The target was the ribonuclease P protein component.

Target sequence: MAKPFGLGKKEKLKSRKQIDTLFASGKSFTVFPIRVTYRFVSSADEHHAQIGVTVSKRYFKKAVDRNKVKRLLREAYRLQKAELAGQLQQSKLKAYLFFIYTDKTIASFDVFKTAMSACLRKLQNKLATVHEDTV

Starting minibinder sequence: MTYDELFNEGMKVAIAVMEDPENEEEYFDLFEEEYKDDASKEDLEDVKDMIKDVIDELKEILQ

Here is the predicted structure of the unmutated complex.
């Protein structure tokens, strides 16, 4: 059986500048059990999303459970990211995204997929009416 | 103030902590003092905990 592949390095949040941009001026919403922080920015070079994921240490004391949740978040994103990625390319934008799992127990993967689908649909709607926060 | 608005302000605390980690408790104390009349104690504690989880992940990303 083929294992799912992770996100490419270009699709992960990497630099302090990217993180500062996201958190200084980003906006948030929740589609339980996923919370999303997002920011769209103009880019001169590559037009794609860069993501980070986390989960609450107060609810998940074991590292193995936290790593499982992070993997499920990334997998749900990876399987459904294509439409947003195409829209970013057409709009010549990058997206910085941060996904936080907010439930106390590990839901089924179907729950992750359904919530992520709704998150990505909301992001697509927000992208269609893009405005940059002033900095 | 909405929970989303409070969380957005909490993200600015994460930036401050990343710049000056020795004063993390002070930044969270100032955050709580700033918003104690605008948000419930439950929301304040929840946002603070989530922002601490965010900070931990940001440290991993940048290390």
């Amino acid at each position: 059986m083929a294992k799912p592949f992770g996100l490419g390095k270009k699709e992960k949040l990497k630099s302090r500048k990217q993180i500062d941009t996201l958190f200084a001026s980003g906006k948030s919403f929740t589609v339980f059990p996923i919370r999303v922080t997002y920011r769209f920015v103009s880019s001169a070079d590559e037009h794609h999303a860069q993501i980070g994921v986390t989960v609450s240490k107060r609810y998940f004391k074991k590292a193995v459970d936290r790593n499982k949740v992070k993997r499920l978040l990334r997998e749900a994103y990876r399987l459904q990211k294509a439409e947003l990625a195409g829209q970013l390319q057409q709009s010549k934008l990058k997206a910085y995204l941060f996904f936080i799992y907010t439930d106390k127990t590990i839901a089924s993967f179907d729950v992750f997929k359904t919530a992520m689908s709704a998150c990505l649909r909301k992001l697509q709607n927000k992208l269609a009416t893009v405005h940059e926060d002033t900095v | 103030m909405t929970y989303d608005e409070l969380f957005n302000e909490g993200m600015k605390v994460a930036i401050a902590v990343m710049e000056d980690p020795e004063n993390e408790e002070e930044y969270f104390d100032l955050f709580e003092e700033e918003y104690k009349d605008d948000a419930s104690k439950e929301d304040l504690e929840d946002v603070k905990d989530m922002i601490k989880d965010v900070i931990d992940e940001l440290k991993e990303i940048l290390q």

All structures, and every verdict on whether binding rose, fell or held, were computed rather than measured.

The first mutant combined Glu19→Arg and Leu58→Ile. Glu19, on binder helix 1, had paired with target Arg16, while Leu58, on helix 3, lay against target Ile19 and Phe23. The modelled interface was plausibly as stable as before, so the starting design remained the parent. Arg19 found target Asp20 and Ile58 kept the leucine's partners, so one salt bridge probably stood in for another.

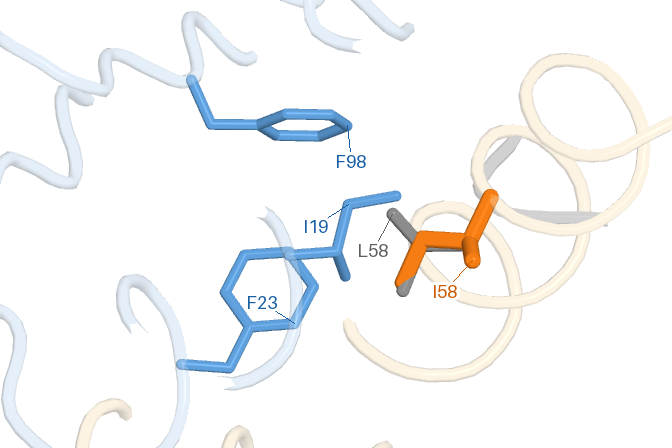
Leu58→Ile beside target Ile19, Phe23 and Phe98, with the old side chain gray, the new one orange and target residues blue. Throughout, dashed lines are the polar contacts of just the one model drawn; only those that persist from model to model count as bonds in the text.

Met11→Lys and Met18→Leu changed helix 1, where Met11 had rested on target Phe23 and Thr37 and Met18 only grazed target Arg16. Predicted affinity stayed about the same, and neither was kept. Lys11 still touched target Phe23 and hydrogen-bonded to the Gly26 backbone, perhaps offsetting packing lost by binder Ala14 and Ile15.

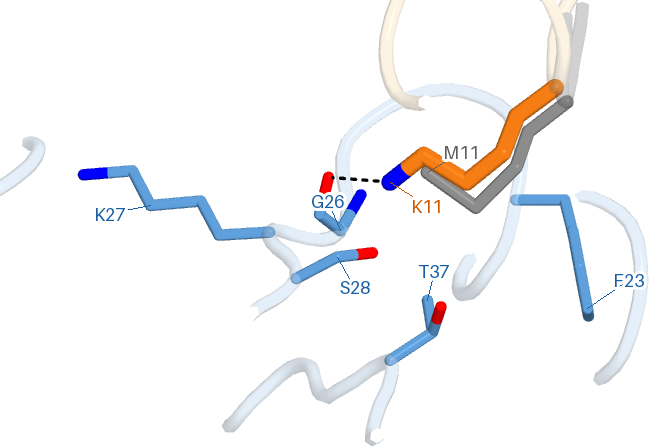
Met11→Lys near target Phe23, Gly26 and Thr37.

Asp4→Gly, Phe7→His, Leu58→Tyr and Leu62→Gln came together. Asp4 had paired with target Arg35, Phe7 had covered target Ser28, Arg35 and Ile100, and the leucines had flanked target Ile19. Put simply, this binder was predicted to stick less tightly, and it was dropped. It docked differently, with Gly4 free, His7 on target Ile100 and Tyr58 on target Gln50, possibly because both ends of the interface had been disturbed.

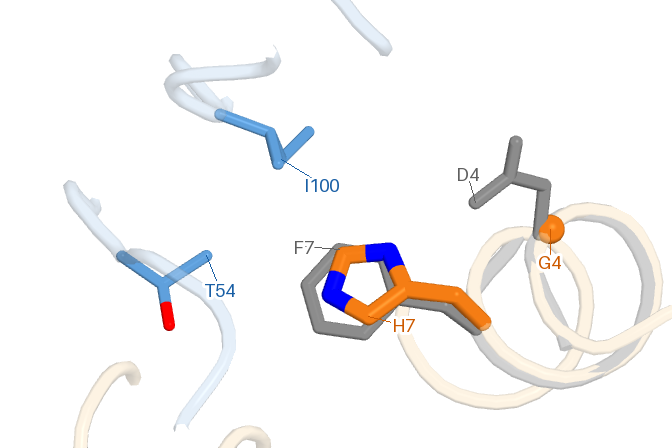
Phe7→His and Asp4→Gly near target Thr54 and Ile100, with the parent laid onto the new pose.

Met11→Asn was paired with Ile15→Trp. Both old residues had touched target Phe23, with Met11 also reaching target Thr37 and Ile15 target Ala24. The computed interface was plausibly less stable, and the parent stood. Asn11 only skimmed the surface, while Trp15 lay on target Arg39, suggesting that the indole was too bulky for the isoleucine's site.

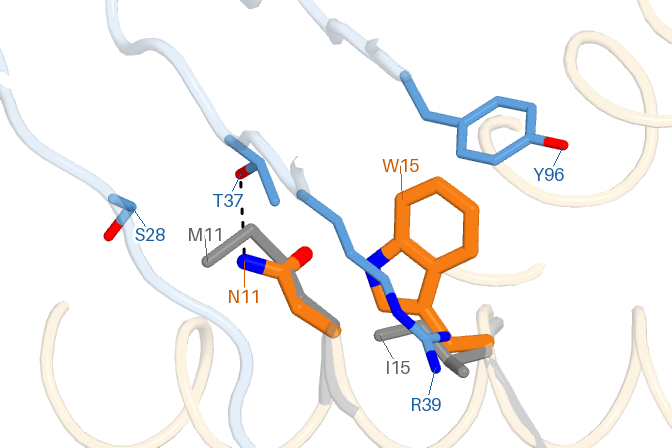
Ile15→Trp and Met11→Asn near target Ser28, Thr37 and Arg39, with the parent laid onto the new pose.

Asp4→Trp and Ile61→Leu replaced the acid facing target Arg35 and the helix 3 side chain resting on target Lys14. The pair weakened predicted affinity and was discarded. No reliable docking emerged, so the loss of the acid's charge was only a candidate explanation.

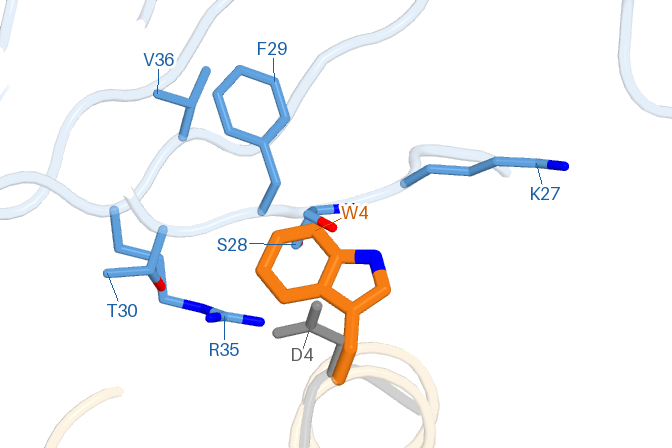
Asp4→Trp laid onto the parent's pose, near target Ser28, Thr30 and Arg35.

Another mutant carried Phe7→Glu, Ile15→Phe, Val54→Ser and Asp56→Trp. Phe7, Ile15 and Val54 had covered the target's nonpolar patch around Phe23, Phe98 and Ile100, and Asp56 had paired with target Lys57. This binder was expected to hold less tightly and was set aside. In an altered pose, Glu7 paired with target Arg35, Phe15 sat near target Tyr38 and Tyr96, Ser54 touched target Phe98, and Trp56 had no lasting partner. Polar side chains probably suited the patch poorly.

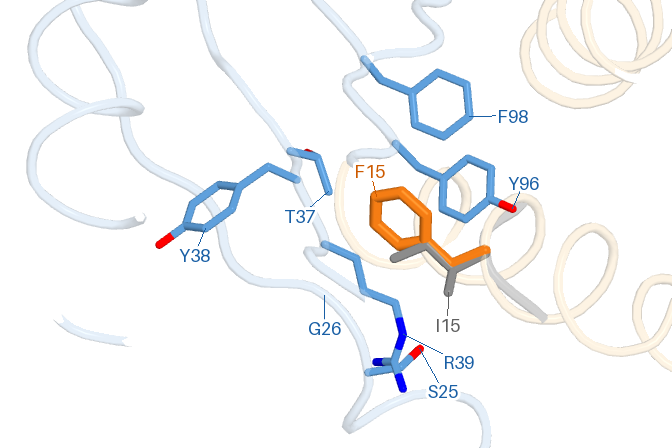
Ile15→Phe among target Tyr38, Arg39, Tyr96 and Phe98, with the parent laid onto the new pose.

Lys12→Leu and Ile61→Val altered a lysine that brushed target Phe23 and Ala24 and the isoleucine on target Lys14. The interface was predicted to be less stable, and the parent was retained. The mutant could not be placed with confidence, leaving no contacts to explain the result.

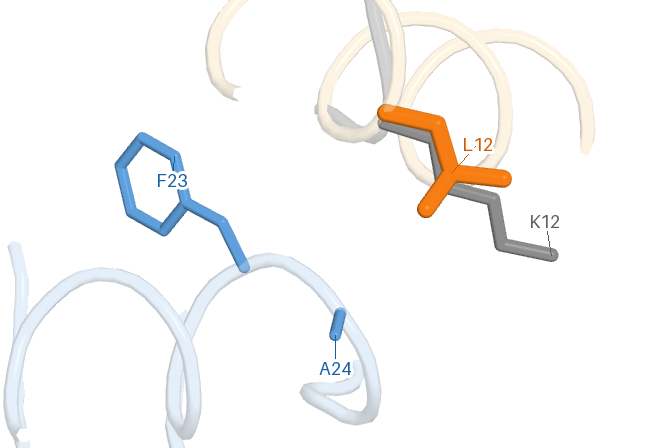
Lys12→Leu laid onto the parent's pose, beside target Phe23 and Ala24.

Phe7→Tyr and Asp46→Glu added a hydroxyl to the ring lying on target Ser28, Arg35 and Ile100, and lengthened the helix 3 acid paired with target Arg58. Predicted affinity improved greatly, and this mutant became the parent. Tyr7 kept the ring's contacts and also touched and hydrogen-bonded to target Thr37, while packing shifted along helix 1. Glu46 had no steady partner in this model, making the tyrosine the likelier contributor, although neither was tested alone.

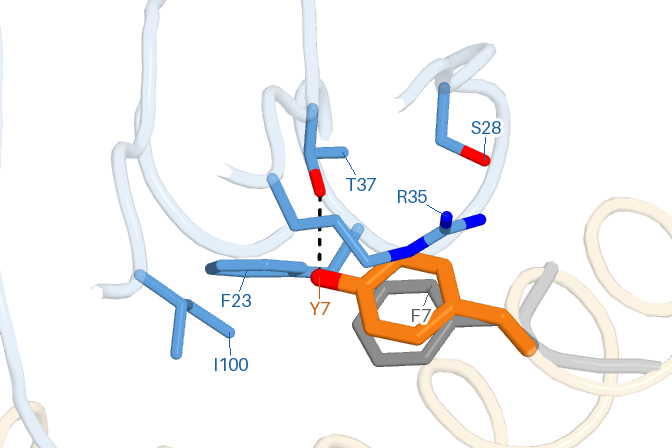
Phe7→Tyr among target Ser28, Arg35, Thr37 and Ile100.

Met11→Asn and Met18→Leu replaced methionines that lay on target Phe23 and just reached target Arg16, respectively. In short, the binder was predicted to stick more tightly, and both were carried forward. Asn11 stayed on Phe23 and took over the hydrogen bond to target Thr37 from binder Tyr7, while Leu18 remained peripheral. A small amide may have suited this polar edge of the patch, in which case its earlier showing owed more to the accompanying Trp15 or the different parent.

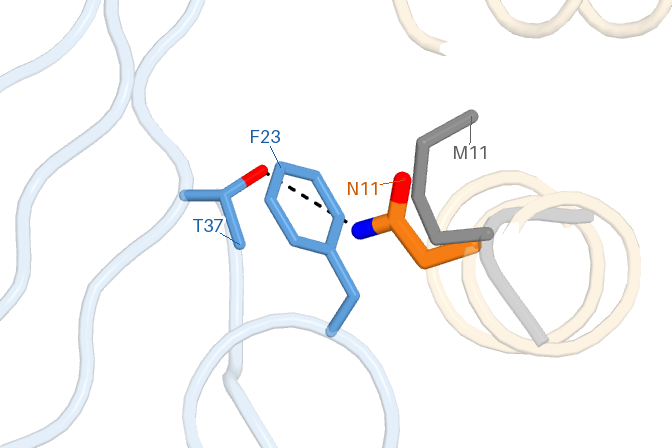
Met11→Asn beside target Phe23 and Thr37.

Asn8→Asp and Asn11→Lys changed the amides bonded to target Ser28 and Thr37, respectively. The modelled interface was plausibly far less stable, and neither was kept. Asp8 retained its bonds to Ser28, while Lys11 traded the Thr37 bond for one to the target's Gly26 backbone. The contacts did not explain so large a drop, though lysine had earlier seemed only a match for methionine, and the new charges may have been costly to desolvate.

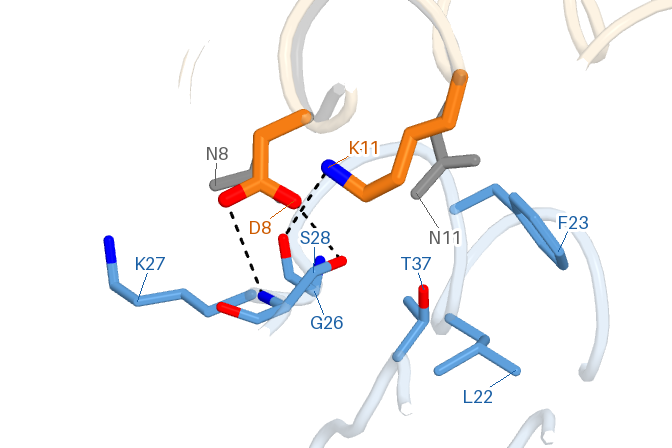
Asn11→Lys and Asn8→Asp near target Gly26, Lys27, Ser28 and Thr37.

Asp4→Leu and Asn11→Tyr replaced the partner of target Arg35 and the amide contacting target Phe23 and Thr37. Computed affinity fell sharply, so the parent stayed. There was no trustworthy pose to inspect, but either a lost salt bridge or crowding at binder position 11 could have contributed.

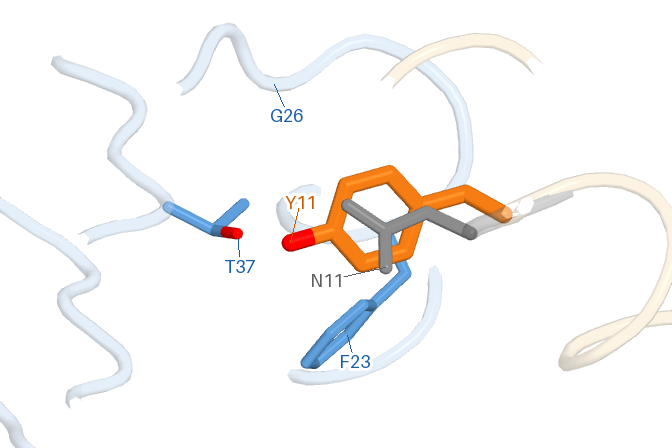
Asn11→Tyr laid onto the parent's pose, near target Phe23, Gly26 and Thr37.

Asn8→His and Lys12→Gln came next, at residues that had hydrogen-bonded to target Ser28 and leaned on target Ala24, respectively. Put simply, this binder was expected to stick much less tightly, and it was dropped. His8 and Gln12 bonded instead to the target backbone at Gly26 and Ala24. These bonds apparently did not replace the hold on Ser28, and binder Ile15 also slipped off target Ile19.

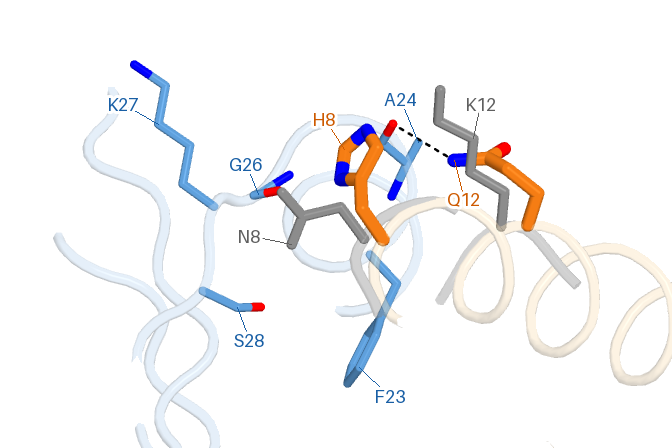
Asn8→His and Lys12→Gln near target Ala24, Gly26 and Ser28.

Tyr3→Phe, Ile15→Leu, Asp49→Glu and Val54→Ile spanned both contact helices. Tyr3 had touched target Arg35; Ile15, target Ile19, Asp20 and Phe23; Asp49, target Arg58; and Val54, target Phe23 and Phe98. The predicted interface was plausibly more stable, and this became the parent. Leu15 additionally reached target Ala24, Ile54 reached target Ile100, and binder Tyr7 regained its bond to target Thr37. Phe3 and Glu49 kept their partners, though Glu49 made no salt bridge. Fuller nonpolar packing was a reasonable explanation, but no substitution could be credited alone.

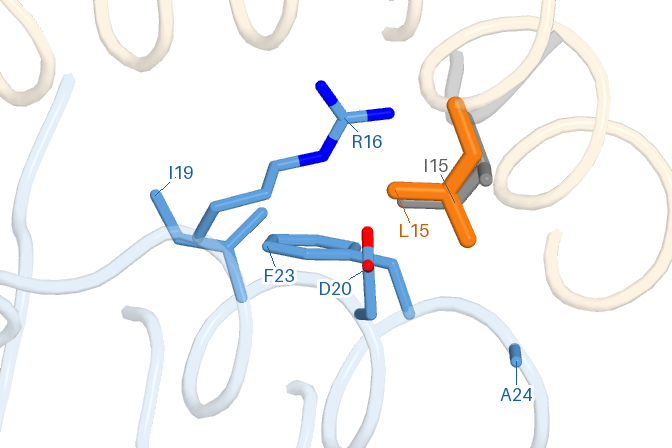
Ile15→Leu against target Ile19, Asp20, Phe23 and Ala24.

Asp4→Asn and Glu19→Asp altered the acids paired with target Arg35 and Arg16, respectively. They left predicted affinity essentially as it was and were not adopted. Asn4 hydrogen-bonded to Arg35 and Asp19 preserved the salt bridge, so keeping a polar partner for each arginine seemed sufficient.

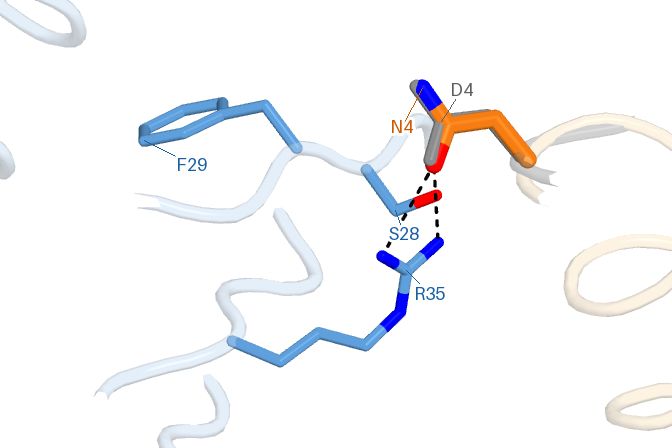
Asp4→Asn near target Ser28, Phe29 and Arg35.

Asp4→Ser, Leu18→Ala, Met50→Gly and Glu60→Leu were made together. Asp4 and Met50 had both engaged target Arg35, whereas Leu18 grazed target Arg16 and Ile19, and Glu60 target Lys70. The binder was predicted to hold far more loosely and was discarded. Ser4 turned to the target's Ser28 backbone, Gly50 made no lasting contact, and binder Tyr7 lost target Ser28 and Thr37. Stripping partners from Arg35 probably hurt, and glycine may also have loosened helix 3.

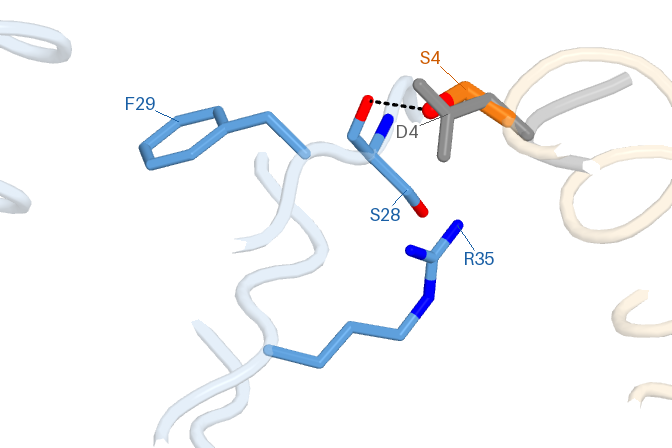
Asp4→Ser near target Ser28, Phe29 and Arg35.

Tyr7→Leu and Leu18→Met replaced the ring spanning target Ser28, Arg35, Thr37 and Ile100, and the leucine skimming target Arg16 and Ile19. The modelled interface was plausibly much less stable, and the parent stood. Leu7 reached only Arg35 and could not hydrogen-bond to Thr37. Met18 stayed marginal, as in earlier parents, so the missing tyrosine was the likelier cause.

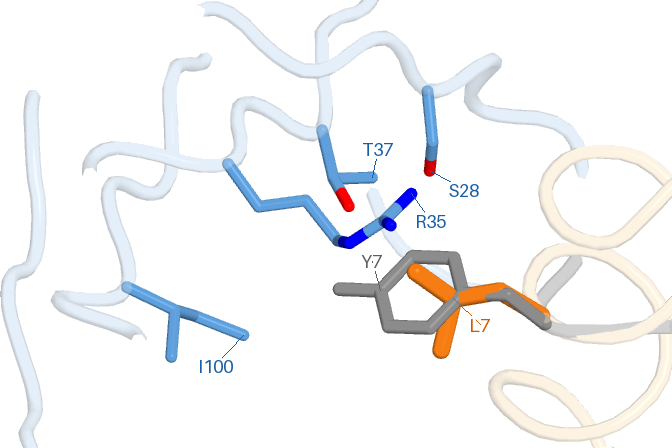
Tyr7→Leu among target Ser28, Arg35, Thr37 and Ile100.

Glu25→Asp and Asp38→Gln fell on binder helix 2, where neither old residue had a steady target contact. Computed affinity was about unchanged, and the pair was not kept. The new side chains were equally uninvolved, which presumably explained the indifference.

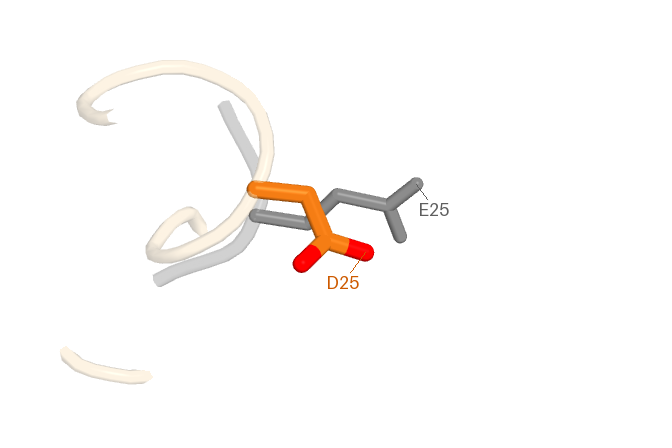
Glu25→Asp, with no target residue close enough to be drawn.

Leu15→Phe and Glu19→Asp changed the leucine seated on target Ile19, Asp20, Phe23 and Ala24, and the acid facing target Arg16. Simply put, the binder was expected to stick far less tightly, and it was set aside. Phe15 packed only against target Asp20, though its backbone bonded to Arg16. Asp19 kept its salt bridge and had been tolerated before, which pointed to a poor fit for the ring.

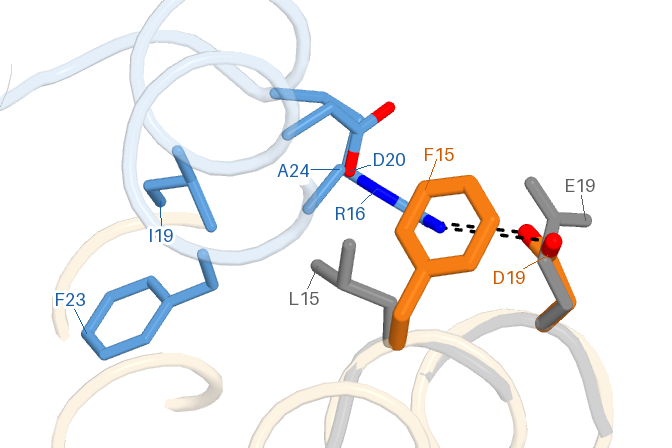
Leu15→Phe and Glu19→Asp near target Arg16, Ile19, Asp20 and Phe23.

Asn11→Met and Glu46→Met replaced residues that, in this parent, touched target Phe23 and formed a salt bridge with target Arg58, respectively. The predicted interface was plausibly far less stable, and neither was adopted. Met11 spread over target Phe23, Gly26 and Thr37, while Met46 found no steady partner. The added packing seemingly could not repay the loss of the amide, the charge or both.

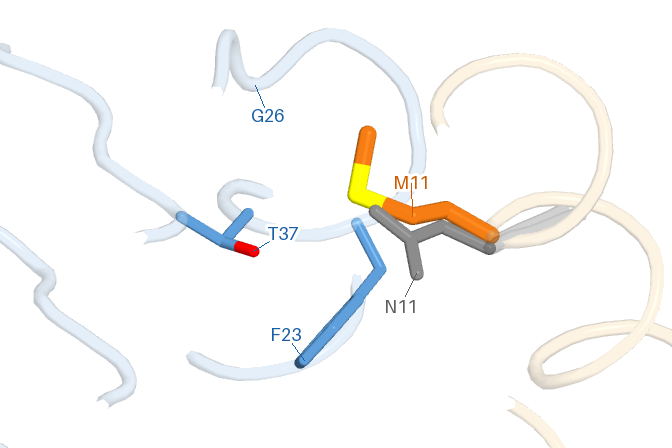
Asn11→Met beside target Phe23, Gly26 and Thr37.

The best design overall thus carried Tyr3→Phe, Phe7→Tyr, Met11→Asn, Ile15→Leu, Met18→Leu, Asp46→Glu, Asp49→Glu and Val54→Ile. Its interface was modelled confidently, and it was predicted to bind far better than the starting design.

Final sequence: MTFDELYNEGNKVALAVLEDPENEEEYFDLFEEEYKDDASKEDLEEVKEMIKDIIDELKEILQ

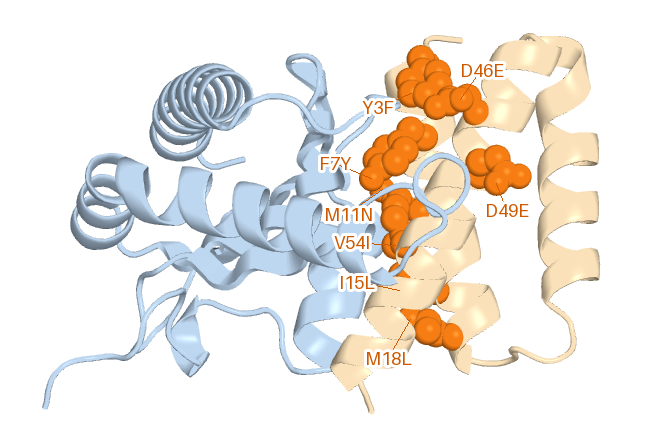
The final complex, with the target pale blue, the binder pale orange and side chains that differ from the start as orange spheres.

Taken together, the predictions favored a binder that laid helices 1 and 3 over the target's Ile19, Phe23, Phe98 and Ile100, using aliphatic side chains: Leu15, Ile54, Leu58 and Leu62. Beside these they favored tyrosine at binder position 7, its ring on target Arg35 and Ile100 and its hydroxyl toward Thr37. Small neutral amides were preferred at positions 8 and 11, facing target Ser28 and Phe23.

The target's basic rim was met by binder acids, with Asp4 on Arg35, Glu19 on Arg16, Glu46 on Arg58, Asp56 on Lys57 and Glu57 on Lys70, although an amide at position 4 and other charged residues at 19 were tolerated. Binder Phe3 and Met50 also packed around target Arg35, and binder Asp53 held the target's Lys57 backbone.

Because substitutions always came in groups, each preference remained an inference. On that footing, the predictions argued against aromatic bulk at binder positions 11 and 15, giving up the six-membered ring at 7, putting polar residues on the hydrophobic patch, and leaving target Arg35 without a polar partner at position 4.